The surface this binder covers, on a bacterial kinase, is mostly helical, with adjoining loops and a little of one strand. It offers a patch of nonpolar side chains and threonines, bordered by charged residues, most of them positive. The binder is a helical miniprotein of 65 residues.

Target sequence: MEAVILVGIQATGKSTFYHHQFGRTHVRINLDMLKTRHREQQFLDTCLVTRQRFVVDNTNPTPAERQRYIQPAQQQGFSITGYYFESKLAAALIRNCDRTPDQRIPDKGIRGTASRLILPTYDEGFDQLFSVRLLPHQQFSVEDWQL

Starting binder sequence: SIEEAFRLIDAMGDPTFARLARRAVRDQRARRGEAALRRLIGLFREFKDDPDLRRQLFDLVRASQ

Co-folded model of the target and the binder:
Amino acid sequence: MEAVILVGIQATGKSTFYHHQFGRTHVRINLDMLKTRHREQQFLDTCLVTRQRFVVDNTNPTPAERQRYIQPAQQQGFSITGYYFESKLAAALIRNCDRTPDQRIPDKGIRGTASRLILPTYDEGFDQLFSVRLLPHQQFSVEDWQL
Amino acid sequence: SIEEAFRLIDAMGDPTFARLARRAVRDQRARRGEAALRRLIGLFREFKDDPDLRRQLFDLVRASQ
């Protein structure tokens, strides 16, 4: 069973990547859609008990936030895969302006996430890590983690 | 109980969801027992009145196939 953790600031292609790569095989856990940590926890616990593959499609900027998912998933024997999305603030702010109104967020939210972002490391419990860059026409470059 | 799960499923009023969800409930109870059933009941109860969360419920039920 696989737990996939997406990492990166807003407007870096995480949700598009989920739909392209995992949308048919993995349950999406997304706090913006679930609204509360209580409902997020219920979805996570259900995936673990029912043995379902899942993707955490949140910004997940810090190790503590990532451990919310890594620790219980490892305890249930899930493999942990991480995808770090290239998080260049200026590019993300431009893409956010081009989002539909229901997806757009205030710039200060993106800036705040960027200021807290800590690159993922294998010491957090990832079995695999990848780097992702958003390319034109909703394509992605995916490379093995360089650190 | 499985009857409670089916009652919650029916209350959501979507025949396509109901077919998938009943199958998932039976399969998960058979494969993983009462703990899986209790998690599904709790999830259905929490989400039954929120149409925005229904897409998430669909994805979870479909992925269990």
């Amino acid at each position: 069973m696989e737990a996939v953790i997406l990492v990166g600031i807003q407007a870096t292609g995480k949700s598009t990547f989920y739909h392209h790569q995992f949308g048919r095989t993995h349950v999406r856990i997304n706090l913006d859609m679930l609204k509360t940590r209580h409902r997020e926890q219920q979805f996570l616990d259900t995936c673990l008990v029912t043995r379902q593959r899942f993707v955490v499609d949140n910004t997940n900027p810090t190790p503590a936030e990532r451990q919310r998912y890594i620790q219980p998933a490892q305890q249930q024997g899930f493999s942990i895969t991480g995808y770090y999305f290239e998080s260049k603030l200026a590019a993300a702010l431009i893409r956010n302006c081009d989002r539909t109104p229901d997806q757009r967020i205030p710039d200060k939210g993106i800036r705040g996430t960027a200021s807290r972002l800590i690159l993922p490391t294998y010491d957090e419990g990832f079995d695999q890590l990848f780097s992702v860059r958003l390319l034109p026409h909703q394509q992605f470059s995916v490379e093995d983690w360089q650190l | 109980s499985i009857e409670e799960a089916f009652r919650l499923i029916d209350a959501m009023g979507d025949p396509t969801f109901a077919r998938l969800a009943r199958r998932a409930v039976r399969d998960q109870r058979a494969r993983r027992g009462e703990a899986a059933l209790r998690r599904l009941i709790g999830l259905f109860r929490e989400f039954k009145d929120d149409p925005d969360l229904r897409r998430q419920l669909f994805d979870l039920v479909r992925a269990s196939q």

Every structure and every effect on binding described here comes from a computer model, and none has been measured. Each design makes one or two replacements in the parent sequence, meaning the best binder so far.

Would Glu46→Tyr together with Gln56→Phe be a gain or a loss for binding? A predicted loss. In the starting binder, Glu46 on helix 3 forms a salt bridge with target Arg39 and lies against target Gln42, while Gln56 on helix 4 meets target Met33, Leu34 and Phe43. With two bulky rings in their place, the model cannot position the binder reliably. Either replacement, or both, could be responsible.

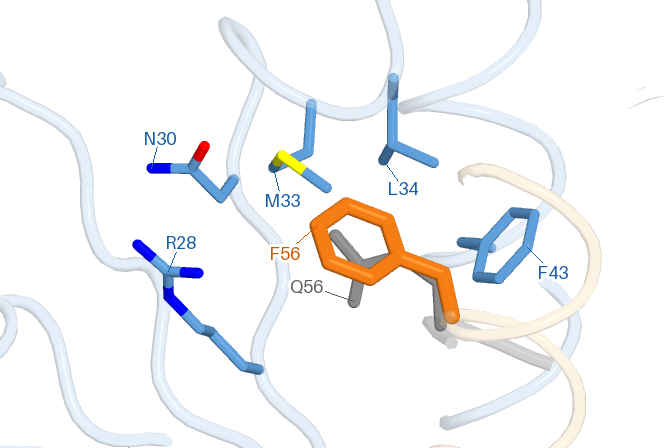
Gln56→Phe near target Met33, Leu34 and Phe43, with the old side chain in gray, the new one in orange and target residues in blue. Each close-up shows one of several predicted models, with close polar atoms joined by dashes; the text follows the consensus of the predictions, so the two can differ.

In the model, does Arg39→Pro tighten or loosen the complex? It loosens it greatly. The binder's Arg39, in helix 3, rests on target Asp45, Thr46 and Val49 and pairs its charge with the aspartate. The proline variant has no dependable placement. Proline removes the salt bridge and, lacking a backbone amide hydrogen, probably disturbs the helix too.

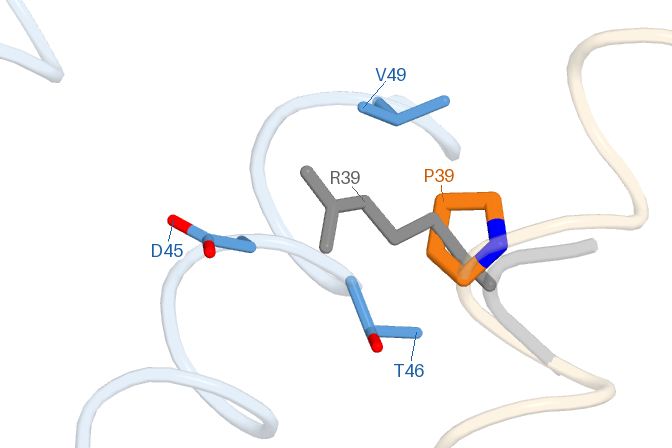
Binder Arg39→Pro beside target Asp45, Thr46 and Val49.

What does Leu57→Glu do to affinity? Predicted affinity decreases. Binder Leu57, in helix 4, only grazes target Phe43, yet replacing it leaves the binding arrangement uncertain. So small a contact explains little; a charge may be unwelcome beside the aromatic ring or within the binder's own packing.

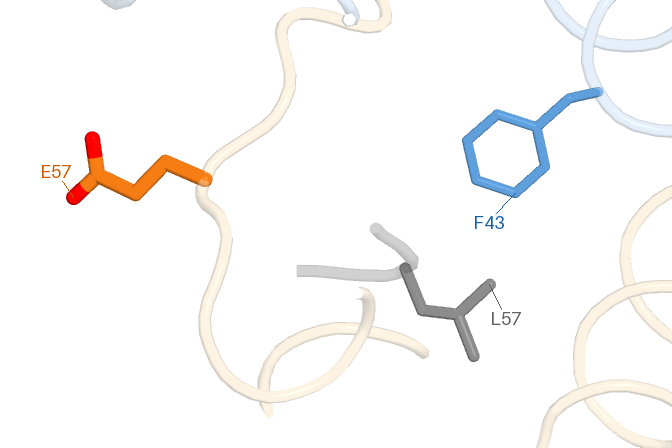
Leu57→Glu near target Phe43, with the variant overlaid on the parent's pose.

Is Leu43→Ala expected to be a gain or a loss for binding? A loss. From helix 3, binder Leu43 nestles against target Gln42, Phe43 and Thr46. With alanine, no convincing complex emerges, presumably because a single methyl group cannot fill the space that leucine occupies.

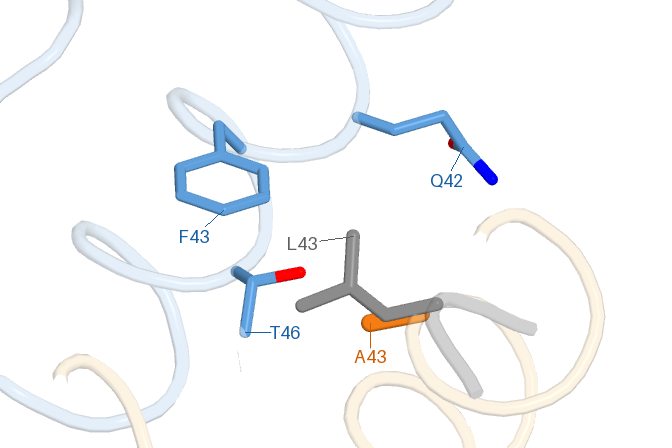
Leu43→Ala facing target Gln42, Phe43 and Thr46.

Does Leu60→Ser tighten or loosen the modelled complex? It loosens it severely. Binder Leu60, in helix 4, covers target Val27, Phe43 and Thr46 and makes a backbone hydrogen bond to target Gln52. The serine variant cannot be placed with confidence. A small polar side chain is probably poor cover for this largely nonpolar surface.

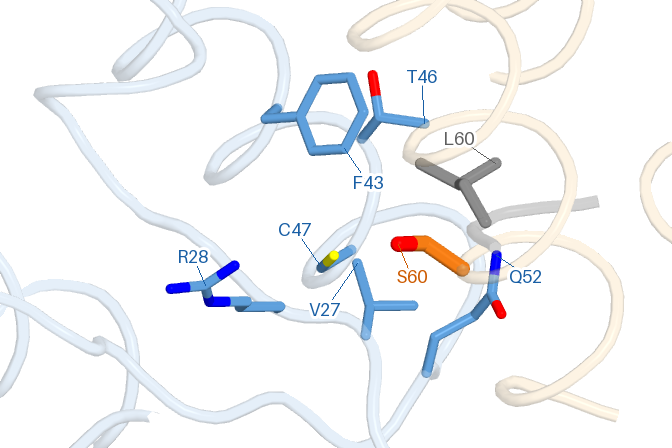
Leu60→Ser overlaid on the parent's pose, near target Val27, Phe43, Thr46 and Gln52.

How does Phe47→Val affect affinity? Computed affinity falls. The ring of binder Phe47, in helix 3, sits among target Leu34, Arg39 and Phe43, and the model finds no trustworthy pose without it. Valine is still hydrophobic, but its shorter reach and weaker preference for helices may both count against it.

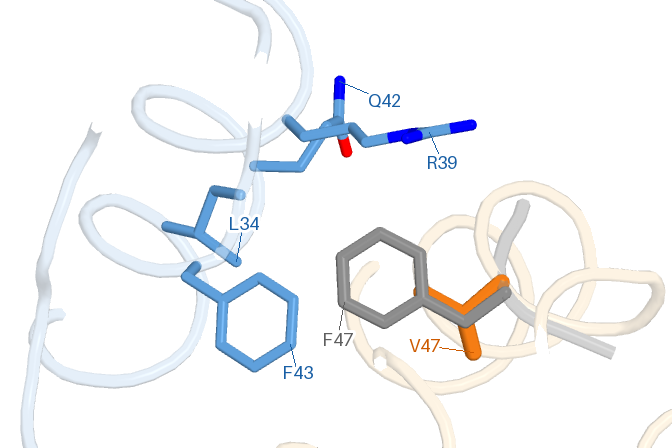
Phe47→Val among target Leu34, Arg39, Gln42 and Phe43.

Would binding gain or lose from Leu43→Asn? It is predicted to lose heavily. Asparagine is close to leucine in size, but brings a polar amide to the spot facing target Gln42, Phe43 and Thr46, and the binder's position becomes unclear. Since alanine costs less here, burying an amide without hydrogen-bond partners seems worse than leaving a gap.

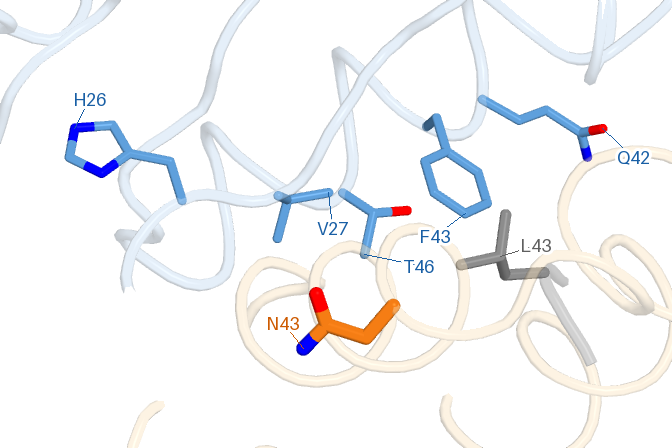
Leu43→Asn superimposed on the parent's pose, by target Gln42, Phe43 and Thr46.

In the model, is the complex tighter or looser with Arg32→Asn? Tighter. Binder Arg32, in helix 2, hydrogen-bonds to the backbone of target Thr50 and leans on target Thr50 and Arg51, bringing two positive charges together. Asparagine only brushes target Val49, Thr50 and Arg51. Binder Leu60 also leaves target Val27, and binder Ser64 loses its backbone hydrogen bond to target Gln52. Relieving the repulsion with a small polar residue may outweigh these losses. Asn32 joins the parent sequence.

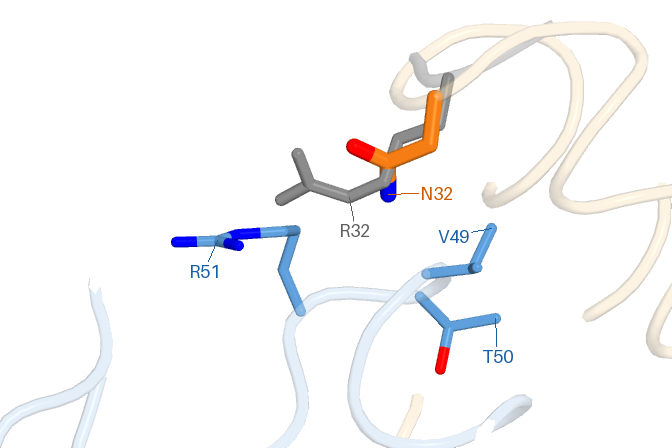
Arg32→Asn alongside target Val49, Thr50 and Arg51.

What is the effect of Asn32→Leu on affinity? Predicted affinity drops sharply. The asparagine's light contacts with target Val49, Thr50 and Arg51 give way to an unresolved binding mode. Leucine is uncharged too, so removing a positive charge cannot be all that matters here. Polarity or backbone preference may contribute, though the contacts do not say.

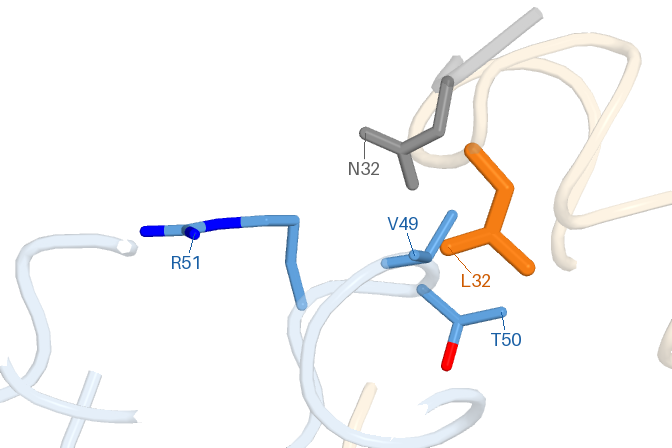
Asn32→Leu laid over the parent's pose, near target Val49, Thr50 and Arg51.

Would Glu46→Tyr on its own be a gain or a loss? A large loss in predicted binding. Tyrosine cannot reproduce the salt bridge between binder Glu46 and target Arg39, and no reliable complex is found. This time the replacement is isolated, which suggests that an acid suits this positive border much better than a neutral ring does.

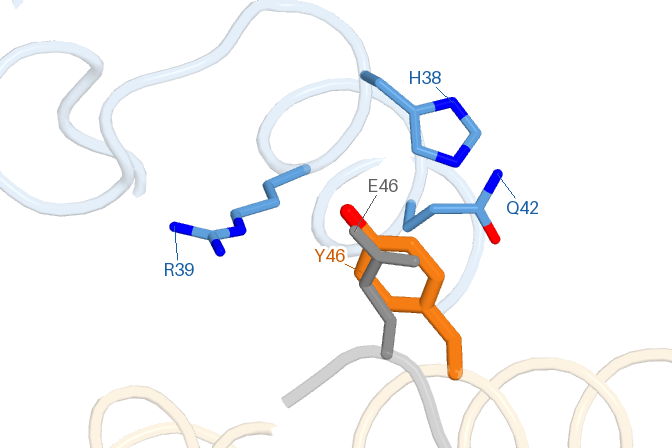
Glu46→Tyr next to target His38, Arg39 and Gln42.

Does Phe47→Pro tighten or loosen the computed complex? It loosens it. Where phenylalanine engages target Leu34, Arg39 and Phe43, proline scarcely reaches the arginine. Helix 4 of the binder adjusts: Leu53 leaves target Leu34, Leu53 and Leu57 settle on target Phe43, and Asp52 meets target Met33. These new contacts apparently do not make up for the ring.

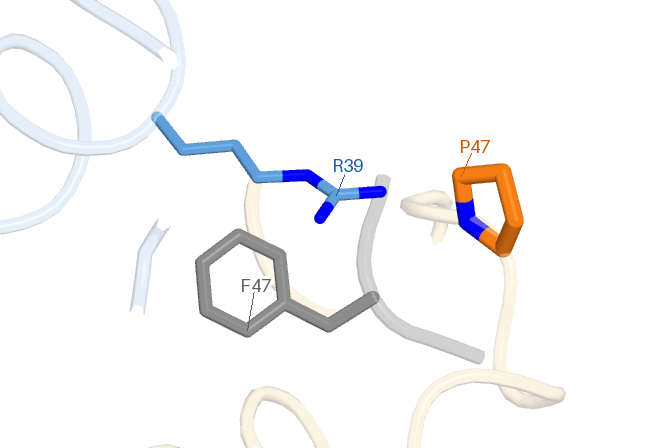
Phe47→Pro near target Arg39, with the parent binder overlaid on the new pose.

How does affinity respond to Phe47→Arg? It decreases greatly in the prediction, and the pose becomes doubtful. Arginine is long enough to reach the phenylalanine's partners, but would put a positive charge against nonpolar target Leu34 and Phe43 and beside target Arg39. Together with valine and proline, it points to a need for a large hydrophobic side chain.

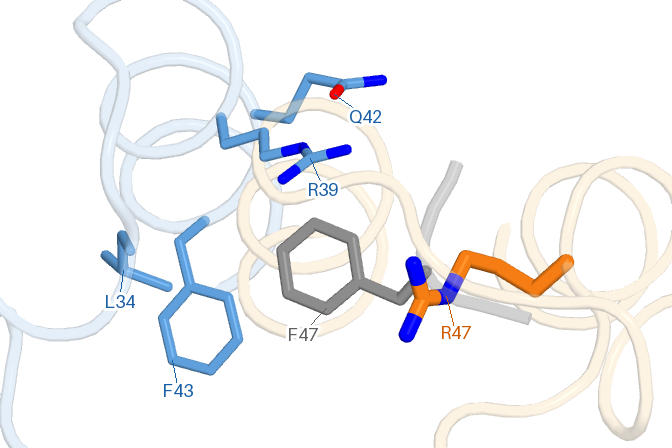
Phe47→Arg overlaid on the parent's pose, among target Leu34, Arg39 and Phe43.

Are Gln28→Leu and Leu60→Asp together a gain or a loss for binding? A computed loss. In the parent sequence, Gln28 on helix 2 hydrogen-bonds to the backbone of target Thr50, and Leu60 lies on target Phe43 and Thr46. The variant docks differently, with Leu28 against target Asp98 and Asp60 against target Lys88. Losing a hydrogen bond or charging a hydrophobic contact could each disfavor the original pose, and this design cannot separate them.

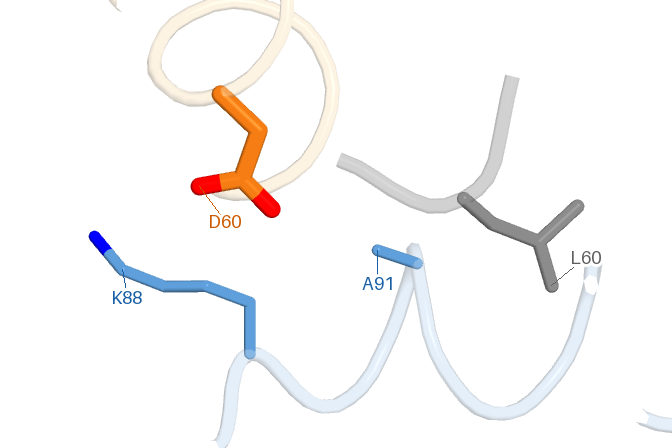
Leu60→Asp near target Lys88 and Ala91, with the parent binder superimposed on the new pose.

In the model, does Ala35→Arg tighten or loosen the complex? It tightens it greatly. Binder Ala35, in helix 3, hardly reaches target Val49, whereas arginine rests against it, plausibly through the hydrocarbon part of its side chain. Binder Asp52 also gains contact with target Lys35, while binder Glu46 loses its close packing with target Arg39. These modest shifts do not fully explain so large an effect. Arg35 is carried forward.

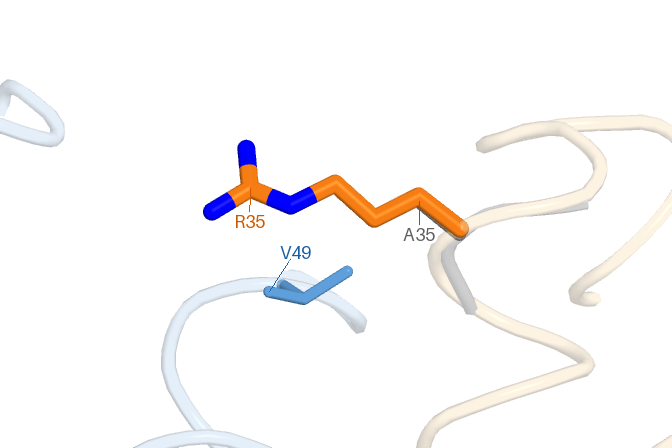
Ala35→Arg beside target Val49.

What do Arg39→Ala and Gln56→Ala together do to affinity? Predicted affinity increases. Binder position 39 gives up target Val49 and the salt bridge to target Asp45, keeping only Thr46. Binder position 56 retains target Met33 and Phe43 but releases Leu34. Meanwhile binder Ala36 gains target Val49, and binder Leu40 and Leu60 gain target Thr46, although binder Gln28 parts from target Thr50. Smaller side chains may let the helices sit closer, but neither replacement can be credited alone. Both enter the parent sequence.

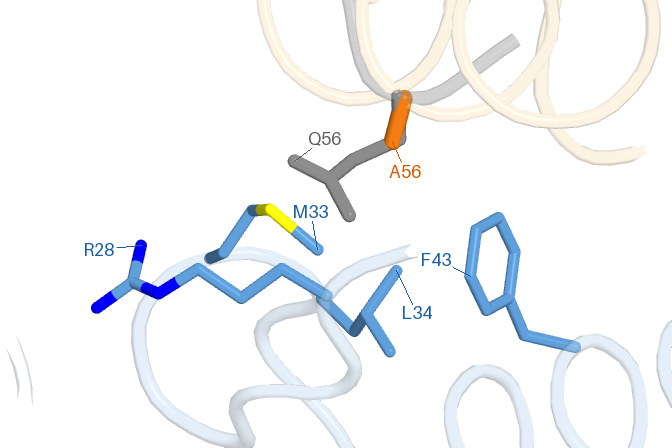
Gln56→Ala facing target Met33, Leu34 and Phe43.

Would Arg35→Pro be a gain or a loss for binding? A predicted gain. Proline only skims target Val49, on which the arginine rests. Binder Gln28 recovers its hydrogen bond to target Thr50, and binder Glu46 lies against target Arg39 again, while the contacts just gained by binder Ala36, Leu40 and Leu60 disappear. Position 35 is early in helix 3, where proline is often tolerated. Since both arginine and proline improve on alanine, the benefit may lie in how the helix is seated. Pro35 is kept.

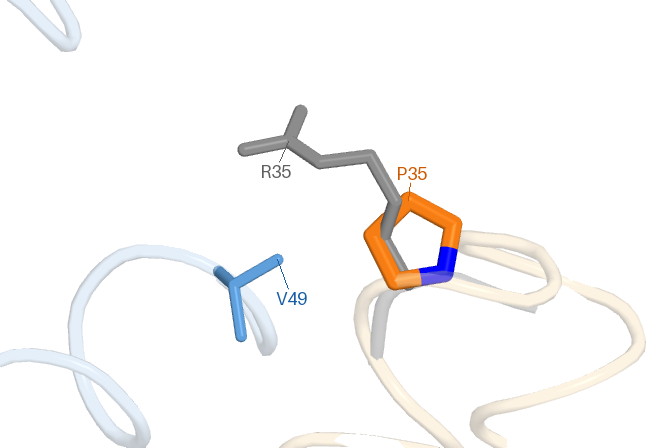
Arg35→Pro next to target Val49.

Do Leu53→Met and Leu57→Val together tighten or loosen the modelled complex? They loosen it. In helix 4, binder Leu53 contacts target Leu34, Lys35 and Arg39, whereas methionine meets target Met33 and Leu34. Binder Val57 grazes target Phe43, where leucine has no steady contact. Binder Asp50 switches its salt bridge from target Lys35 to Arg39, and binder Asn32 and Glu46 gain hydrogen bonds to target Thr50 and His38, respectively. However, binder Leu43 loses target Thr46 and binder Phe47 loses target Leu34. The lost packing may outweigh the polar gains, whichever replacement causes it.

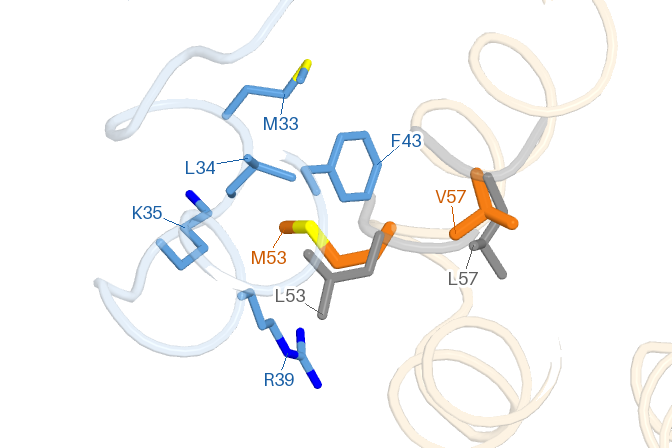
Leu53→Met and Leu57→Val with target Met33, Leu34, Lys35, Arg39 and Phe43.

What is the combined effect of Ala36→Phe and Ala56→Val on affinity? Computed affinity falls steeply. Binder Ala36, in helix 3, lightly touches target Val49 and Thr50, and binder Ala56 fits against target Met33 and Phe43. With both enlarged, the model has no credible placement. Crowding is a likely cause, though it could arise at either site.

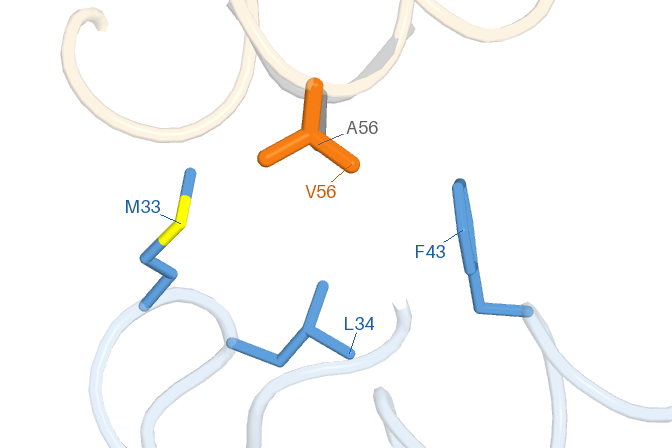
Ala56→Val near target Met33, Leu34 and Phe43.

The best design overall carries Arg32→Asn, Ala35→Pro, Arg39→Ala and Gln56→Ala. It is predicted to bind far better than the starting binder, and its interface is modelled with confidence.

Final binder sequence: SIEEAFRLIDAMGDPTFARLARRAVRDQRARNGEPALRALIGLFREFKDDPDLRRALFDLVRASQ

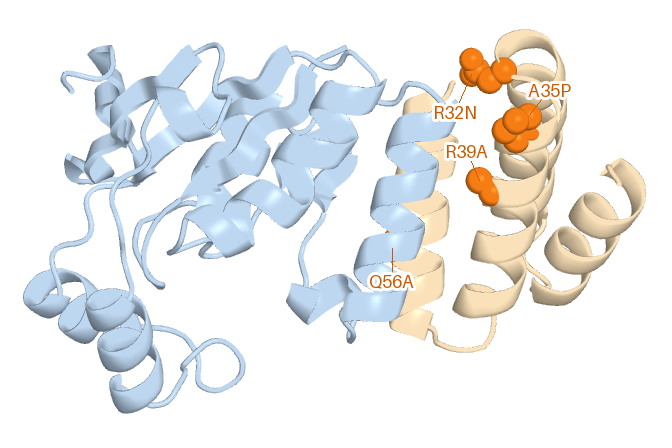
The whole final complex, with the target in pale blue, the binder in pale orange and side chains that differ from the start as orange spheres.

What, then, does this target want from a binder? The predictions favor a hydrophobic center, with binder Leu43, Phe47 and Leu60 gathered around target Phe43 and binder Leu53 against target Leu34. Around it they favor acids facing positive charges: binder Glu46 pairs with target Arg39, and binder Asp50 and Asp52 with target Lys35. Binder Gln28 adds a hydrogen bond to the backbone of target Thr50.

Elsewhere on the binder, the model prefers small, polar asparagine at 32, proline at 35, and alanines at 39 and 56, the last two supported only as a pair. It disfavors smaller or more polar residues at 43, 47 and 60, tyrosine in place of Glu46, an acid at 57, proline at 39 or 47, and added bulk at 36 and 56 together.